Researcher: The target is an HMA domain-containing protein from Alicyclobacillaceae: MSIANILIRKAAADEVRSVSTALNALSGVERAVVDLSTNRISVEFEDDVVNLNQLRKTVQAHGIDVLSEWKEPF

The starting binder is an antibody Fv: VH: QITLKESGPTLVKPTQTLTLTCTVSGFSIEFYGIHWIRQPPGKALEWLGVIRAFDKKRYNAAFMSRLTITKDNSKNQVVLTMNNMDPVDTATYYCARMIDGSYAFEYWGQGTLVTVSS VL: DIQMTQSPSSLSASVGDRVTITCKASQDIDKKLAWYQQKPGKAPKLLIYDASTRLTGVPDRFSGSGYGTDFTFTISSLQPEDIATYFCQQSGGGTITFGQGTKLEIK

This is the structural model for those sequences.
């Protein structure tokens, strides 16, 4: 299990709800949480099932601009 | 304003257990990992471990048999526990947070010197 | 674990001199290297991350370069306030390892 961080531009509460639902529904995602105060999404996932690019694209597909994304080093 | 501050005893006897608390403000430890790093006098820094989002933990293998890191999100506090202290464990202990998007430590506490002696 | 070999261990230079410090990783760490300044009794101060990216507010005289295993830190014109210990930090191998440091003194 790895942890990804995705920084986003400011988003509306309904956009956040829809992206959170979509991320949590992905195969390989154990949990996804959104912090609106810092515009940060933290995702716990299985690297061999889903990758960082797929997580980013899921967020973008819900109309949310992604500023950056990275995996925790360990 | 982001701040981290280490607190706890400064003198510990050999074989005793050290407990240090890192109190954090300006960000949530629910989402940000807090690392513990120590520096023996005149020596290199040593990374001890981290507690991250989802309570995920990682410890340096050299310390993992006697090291525990826990947190209390409601108090924004991270707790280091190290069993069976020895005089070689005398060091300044820091808590720290990485910069966003990289793996370097931008934010450090002031550090607390822990002396282990009879 | 990835070992960081830093050289020199100490260095004496004059104000205005160009200072160069190196770190060598025991295996490829890409650009996952940071440089710190530490003054006695103080916490480390981050200067450079991702091998060459200067943290906001760090003077232009501080720079870093390198990739893979060989990394260089440079002070282009040494100032009196630059007396400190400098060290690198890697994060490319699933752990965090710090260099042993270079103690910089001014003649």
């Amino acid at each position: 299990m790895s942890i990804a961080n995705i920084l986003i531009r400011k988003a509306a509460a309904d956009e956040v709800r829809s992206v959170s639902t979509a991320l949590n529904a992905l195969s390989g995602v154990e949990r996804a949480v959104v912090d609106l105060s810092t515009n940060r999404i933290s995702v716990e996932f299985e690297d061999d099932v889903v990758n960082l690019n797929q997580l980013r694209k899921t967020v973008q597909a819900h109309g949310i601009d992604v500023l950056s994304e990275w995996k925790e080093p360990f | 304003q982001i701040t981290l501050k280490e607190s706890g005893p400064t003198l510990v006897k050999p074989t005793q257990t050290l407990t240090l608390t890192c109190t954090v403000s300006g960000f949530s430890i629910e989402f940000y990992g807090i690392h513990w790093i120590r520096q023996p006098p005149g020596k290199a820094l040593e990374w001890l471990g981290v507690i991250r989002a989802f309570d995920k933990k990682r410890y340096n293998a050299a310390f993992m048999s006697r090291l525990t890191i826990t947190k209390d999100n409601s108090k924004n506090q991270v707790v280091l526990t190290m069993n069976n202290m020895d005089p070689v464990d005398t060091a300044t202990y820091y808590c720290a947070r990485m910069i966003d998007g990289s793996y370097a430590f931008e934010y450090w506490g002031q550090g607390t010197l822990v002396t282990v002696s009879s | 674990d990835i070992q960081m070999t830093q050289s020199p261990s100490s260095l004496s230079a004059s104000v205005g001199d160009r200072v160069t410090i190196t770190c060598k990783a025991s295996q490829d760490i890409d650009k996952k290297l940071a440089w710190y300044q530490q003054k006695p009794g103080k916490a480390p101060k981050l200067l450079i991350y991702d091998a060459s990216t200067r943290l906001t507010g760090v003077p232009d005289r501080f720079s870093g370069s390198g990739y893979g295993t060989d990394f260089t830190f440079t002070i282009s014109s040494l100032q009196p306030e630059d007396i400190a210990t400098y060290f690198c930090q890697q994060s490319g191998g699933g752990t965090i390892t710090f260099g042993q440091g270079t103690k910089l003194e001014i003649k």

Where do they meet?

Modeller: On target strands carrying I3, V33, R40, S42, E44 and W70, and along the terminal loop from E72 to F74. Target residues have no prefix, while H: and L: mark the binder's heavy and light chains, each numbered sequentially. All structures and outcomes here are computed rather than measured, and may be mistaken.

Researcher: H:R58, in CDR-H2, rests against F74. Is binding lower or higher after H:R58L?

Modeller: Neither; it is predicted to be essentially the same. Leucine also reaches F74, so that contact probably needs no charge. The starting design remains the incumbent, the best so far, on which each variant is built.

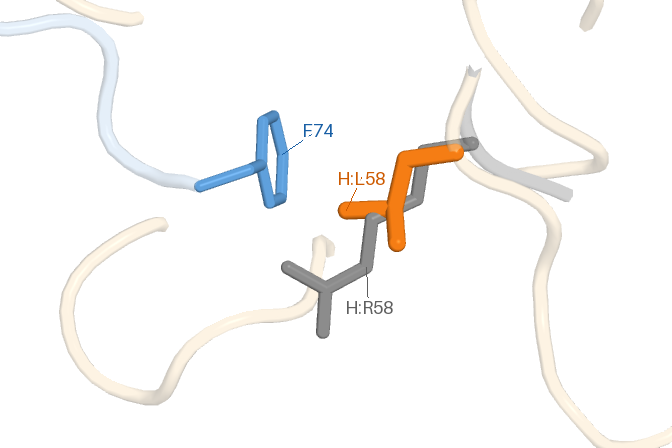
H:R58L beside F74, with the old side chain gray, the new one orange and the target blue. Only one of the repeated predictions is pictured each time, with dashes for its possible hydrogen bonds; only those that persist from model to model count as bonds in the text.

Researcher: H:D100, in CDR-H3, forms a salt bridge with R40 and touches W70. How would H:D100S alter engagement?

Modeller: It weakens predicted engagement. No reliable pose emerges, so the new contacts are unknown, but losing the charge opposite R40 is a plausible cause.

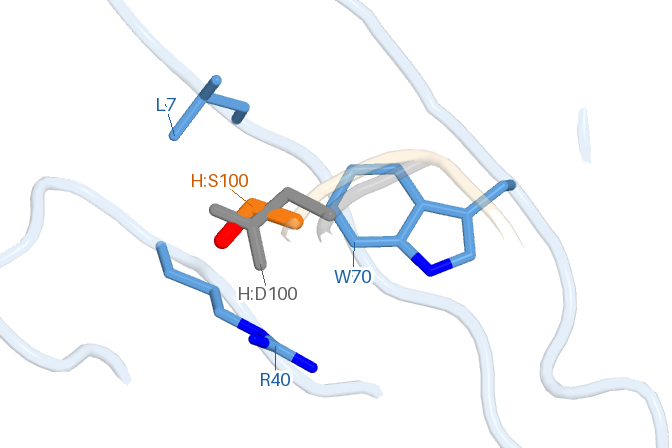
H:D100S with target residues L7, R40 and W70.

Researcher: H:R52, in CDR-H2, touches I3 and hydrogen-bonds to the F74 backbone. Does H:R52L help, hurt or do neither?

Modeller: It helps, in the prediction. Leucine gives up the hydrogen bond, keeps I3 and adds E72. Its shape may fit there better than the long, charged arginine. This variant becomes the incumbent.

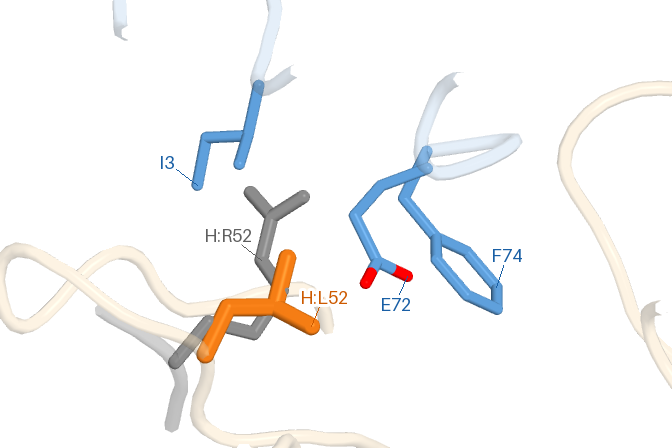
H:R52L with target residues I3, E72 and F74.

Researcher: H:Y32, in CDR-H1, lies against R40 and hydrogen-bonds to it. What should I expect from H:Y32F?

Modeller: Expect stronger binding, probably. The ring meets T38 and R40, though its hydrogen bond goes, as does one from the H:F31 backbone to R40. H:R58 gains a bond to the F74 backbone. The ring seems to be what matters, and removing the hydroxyl may let the interface settle. The change is carried forward.

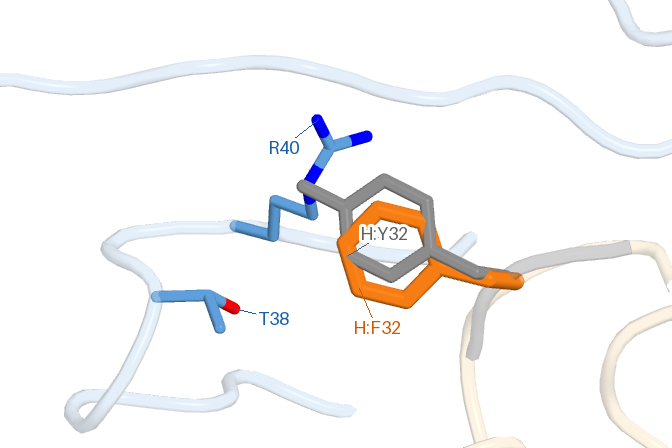
H:Y32F with target residues T38 and R40.

Researcher: H:A53, in CDR-H2, only grazes I3 and S42, as L:G94, in CDR-L3, does F74. Does H:A53Q+L:G94S weaken the interaction?

Modeller: No, the modelled interaction tightens. Glutamine settles against I3 and S42 and hydrogen-bonds to N5 and S42, while H:F31 picks up V34. The serine still only brushes F74. The contacts point to glutamine, but this variant cannot divide the credit. Both changes join the incumbent.

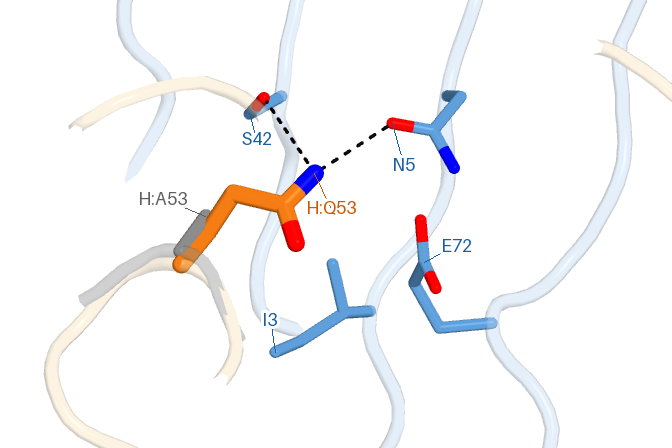
H:A53Q with target residues I3, N5, S42 and E72.

Researcher: With H:Q53 now bonded to N5 and S42, what happens to affinity after H:Q53S?

Modeller: Predicted affinity falls. Serine retains only I3, and H:F31 loses V34. Serine is probably too short to reach the polar partners, which supports a contribution from glutamine itself.

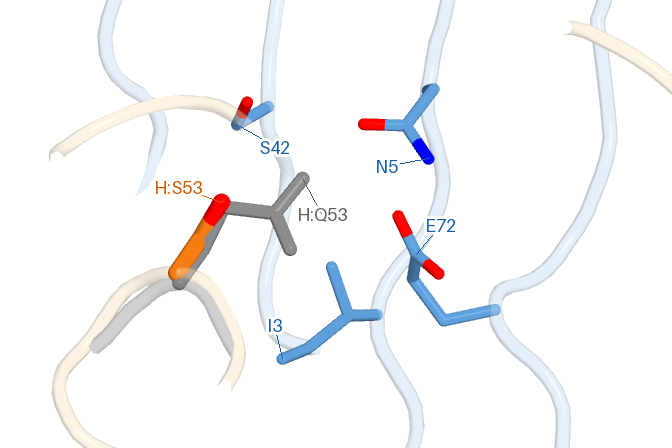
H:Q53S with target residues I3, N5, S42 and E72.

Researcher: H:L52 contacts I3 and E72. Is binding lower or higher after H:L52I?

Modeller: Far lower, by prediction. Isoleucine touches the same residues, and H:F54 loses V43, which hardly explains so large a drop. Branching nearer the backbone might strain the loop.

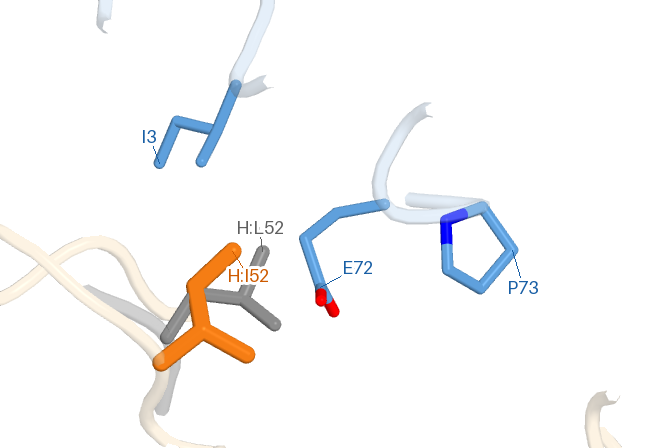
H:L52I with target residues I3, E72 and P73.

Researcher: H:D100 still pairs with R40 beside W70. How would H:D100W affect engagement?

Modeller: It greatly weakens computed engagement. Tryptophan spreads over N5, I6, L7, R40 and W70 and hydrogen-bonds to S68. Elsewhere, H:H35 and H:V50 gain F74 and H:Y103 gains W70, while H:R58 loses its hydrogen bond and H:M98 loses P73. Broader contact apparently cannot replace aspartate's salt bridge and fit.

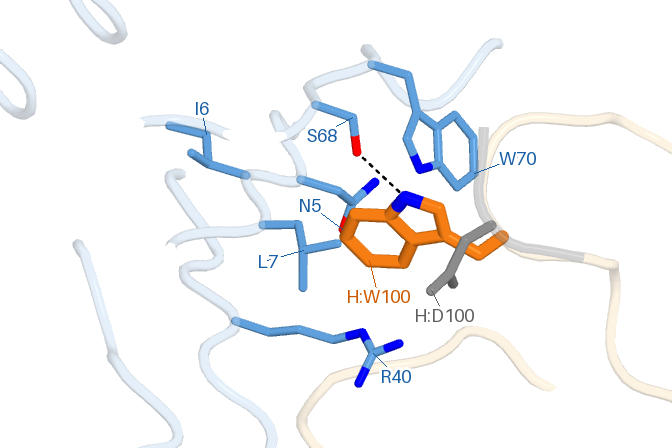
H:D100W with target residues N5, I6, L7, R40, S68 and W70.

Researcher: H:Q53 bonds to N5 and S42, and H:D100 to R40. How do you rate H:Q53N+H:D100W?

Modeller: It is predicted to hurt badly. Asparagine keeps the hydrogen bonds but no longer nestles against S42. Tryptophan meets N5, L7, S68 and W70, without the salt bridge. H:D100W alone does great harm, so asparagine's effect is unclear.

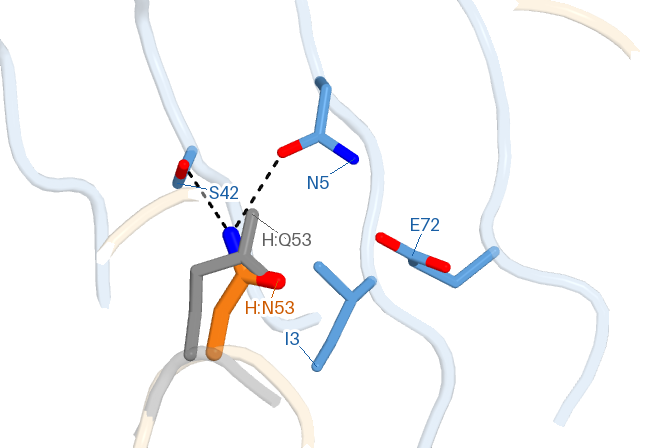
H:Q53N with target residues I3, N5, S42 and E72.

Researcher: What would you expect from H:D100Y, replacing the same aspartate at R40 and W70?

Modeller: Expect much weaker binding. Tyrosine lies against L7, R40 and W70. H:M98 shifts from P73 to F74, which H:H35 and H:V50 also reach. Again, a bulky neutral ring seems a poor substitute for a short acid.

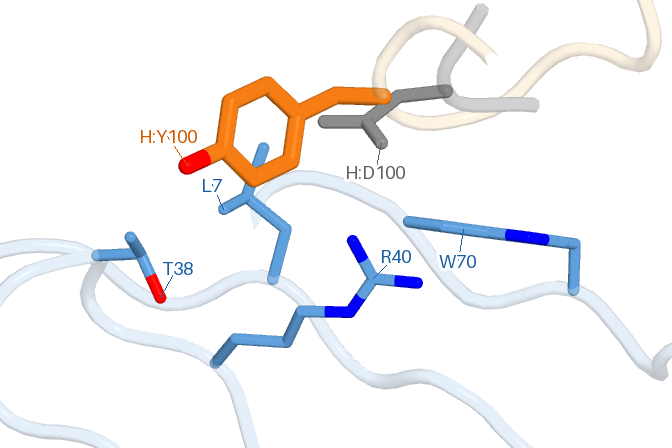
H:D100Y with target residues L7, T38, R40 and W70.

Researcher: H:M98, in CDR-H3, leans on P73. Does H:M98Y weaken the interaction?

Modeller: Yes, in the model it does. Tyrosine leaves P73 and hydrogen-bonds to E72, while H:H35 and H:V50 gain F74. H:K56, in CDR-H2, trades its salt bridge with E44 for a bond to the M1 backbone. The rigid ring may displace contacts worth more than those it adds.

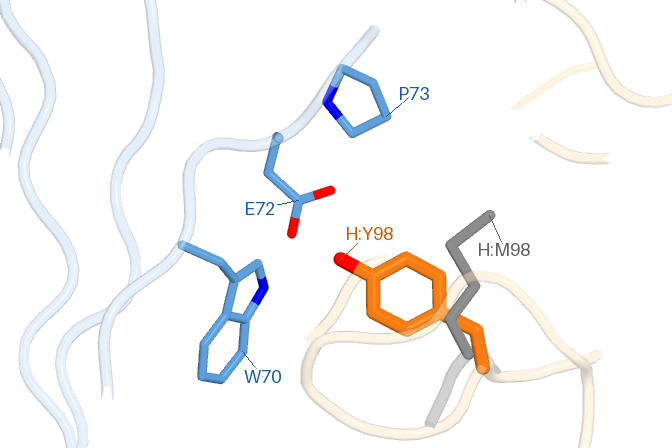
H:M98Y with target residues W70, E72 and P73.

Researcher: H:D100E lengthens the acid that meets R40 and W70. What happens to affinity?

Modeller: Computed affinity falls sharply. Glutamate keeps both the salt bridge and W70, so the contacts do not explain it. I infer that charge is insufficient without aspartate's particular geometry.

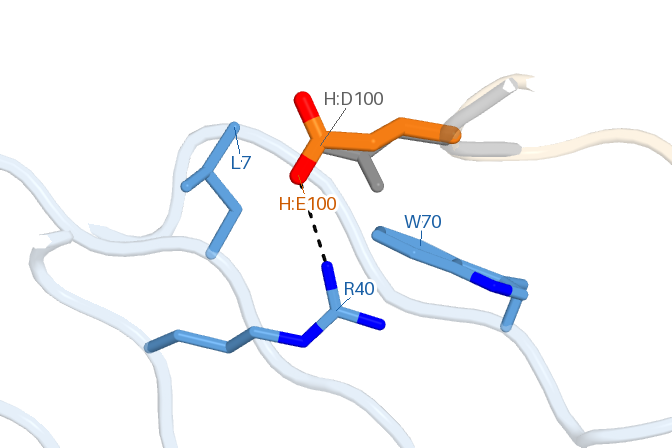
H:D100E with target residues L7, R40 and W70.

Researcher: H:F31, in CDR-H1, covers V33, V34 and D35. Is binding lower or higher after H:F31H?

Modeller: Neither; predicted binding is about the same. Histidine keeps only D35, suggesting that the valine contacts add little here. The incumbent retains phenylalanine.

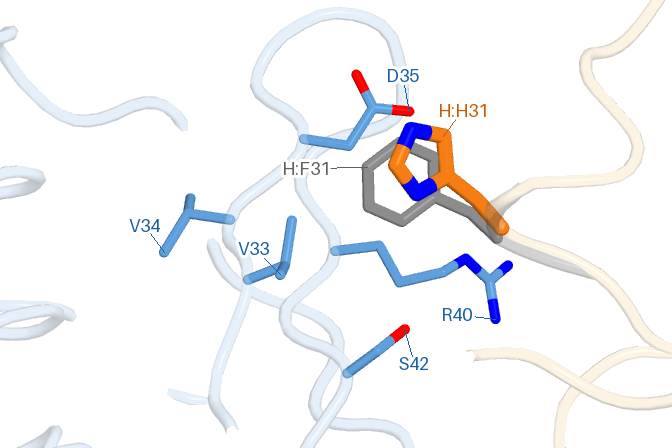
H:F31H with target residues V33, V34, D35, R40 and S42.

Researcher: H:F54, in CDR-H2, lies across I3, R31, V33, S42, V43 and E44. What would H:F54Q do to engagement?

Modeller: It severely weakens modelled engagement. Glutamine holds only R31, H:L52 loses I3, and H:Q53 loses its bond to S42. The ring probably both covers nonpolar surface on the strands and positions its neighbours.

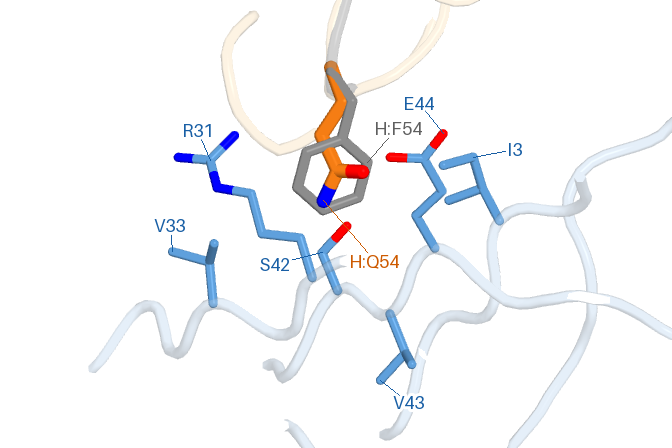
H:F54Q with target residues I3, R31, V33, S42, V43 and E44.

Researcher: On that same patch, is H:F54L helpful, harmful or neutral?

Modeller: Harmful, by prediction, though less so than glutamine. Leucine keeps I3, R31, V33 and E44 but misses S42 and V43. H:Q53 loses its S42 bond and touches E72. A smaller hydrophobic group seems to do only part of the ring's job.

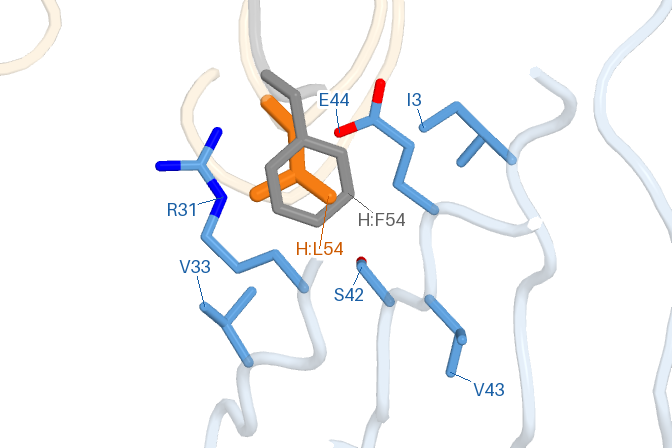
H:F54L with target residues I3, R31, V33, S42, V43 and E44.

Researcher: H:Q53 sits against I3 and bonds to N5 and S42. What do you expect from H:Q53Y?

Modeller: Expect far weaker binding, most likely. The pose is too uncertain to read contacts from. The ring may simply not fit where a slender amide does.

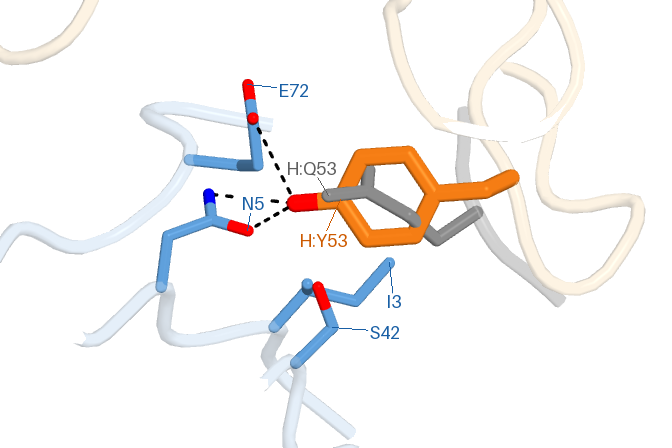
H:Q53Y with target residues I3, N5, S42 and E72.

Researcher: H:L52 meets I3 and E72, while L:S94 skims F74. Does H:L52G+L:S94N weaken the interaction?

Modeller: Yes, it is predicted to. Glycine just brushes F74, and asparagine makes no lasting contact. H:Q53 bonds to E72 instead of S42, H:K56 leaves E44 for the M1 backbone, and H:V50 gains F74. Removing leucine may let CDR-H2 rearrange, but neither change is isolated.

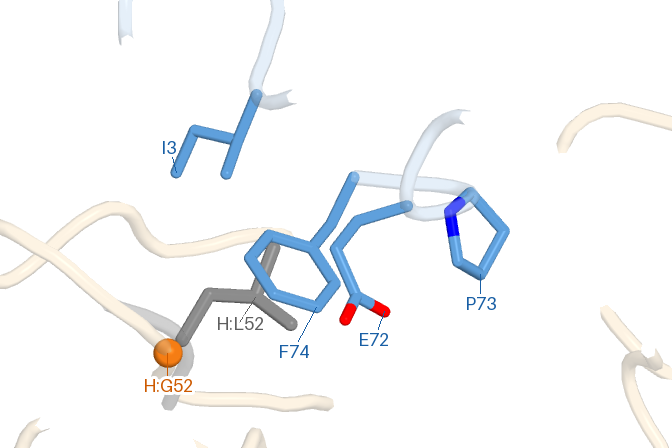
H:L52G with target residues I3, E72, P73 and F74.

Researcher: H:D100G removes the side chain that engages R40 and W70. What happens to affinity?

Modeller: Predicted affinity falls steeply. Glycine has no salt bridge and scarcely reaches W70, and H:M98 loses P73. New contacts from H:H35 and H:V50 to F74, and from H:K56 to M1, apparently cannot compensate. Glycine may also loosen the loop.

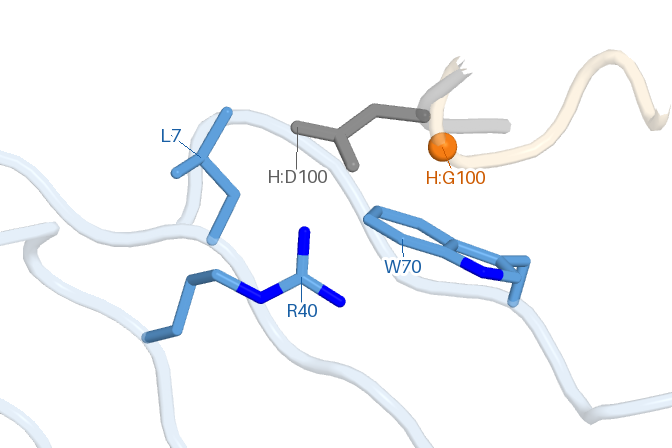
H:D100G with target residues L7, R40 and W70.

Researcher: Which design is best overall?

Modeller: The incumbent carrying H:Y32F+H:R52L+H:A53Q+L:G94S. It is predicted to bind far better than the start, with a confidently modelled interface. Its sequence is: VH: QITLKESGPTLVKPTQTLTLTCTVSGFSIEFFGIHWIRQPPGKALEWLGVILQFDKKRYNAAFMSRLTITKDNSKNQVVLTMNNMDPVDTATYYCARMIDGSYAFEYWGQGTLVTVSS VL: DIQMTQSPSSLSASVGDRVTITCKASQDIDKKLAWYQQKPGKAPKLLIYDASTRLTGVPDRFSGSGYGTDFTFTISSLQPEDIATYFCQQSGGSTITFGQGTKLEIK

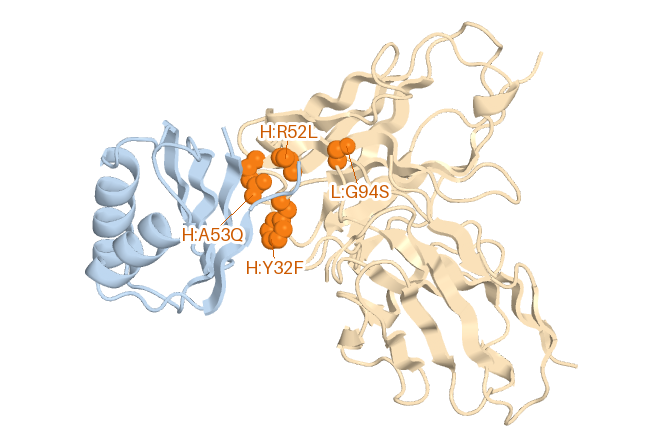
The final complex, with the target pale blue, the binder pale orange and side chains that differ from the start as orange spheres.

Researcher: What does this target want from a binder?

Modeller: The predictions favor a closely fitted CDR-H2: leucine at H:52 against I3 and E72, glutamine at H:53 reaching N5 and S42, and phenylalanine at H:54 across the strands. At R40 they favor phenylalanine over tyrosine at H:32, and aspartate at H:100 over every replacement tried.

In the model, H:K56 also pairs with E44, H:M98 and H:Y103 hold P73, and H:W47, H:R58 and L:I96 surround F74. Histidine at H:31 appears tolerated, as does leucine at H:58 in the starting design, while the separate value of L:S94 is unknown.

The predictions argue against tyrosine at H:53 or H:98, serine at H:53, and giving up the ring at H:54. They also warn against trusting added contacts or close chemical resemblance: even isoleucine at H:52 and glutamate at H:100 are expected to cost a great deal.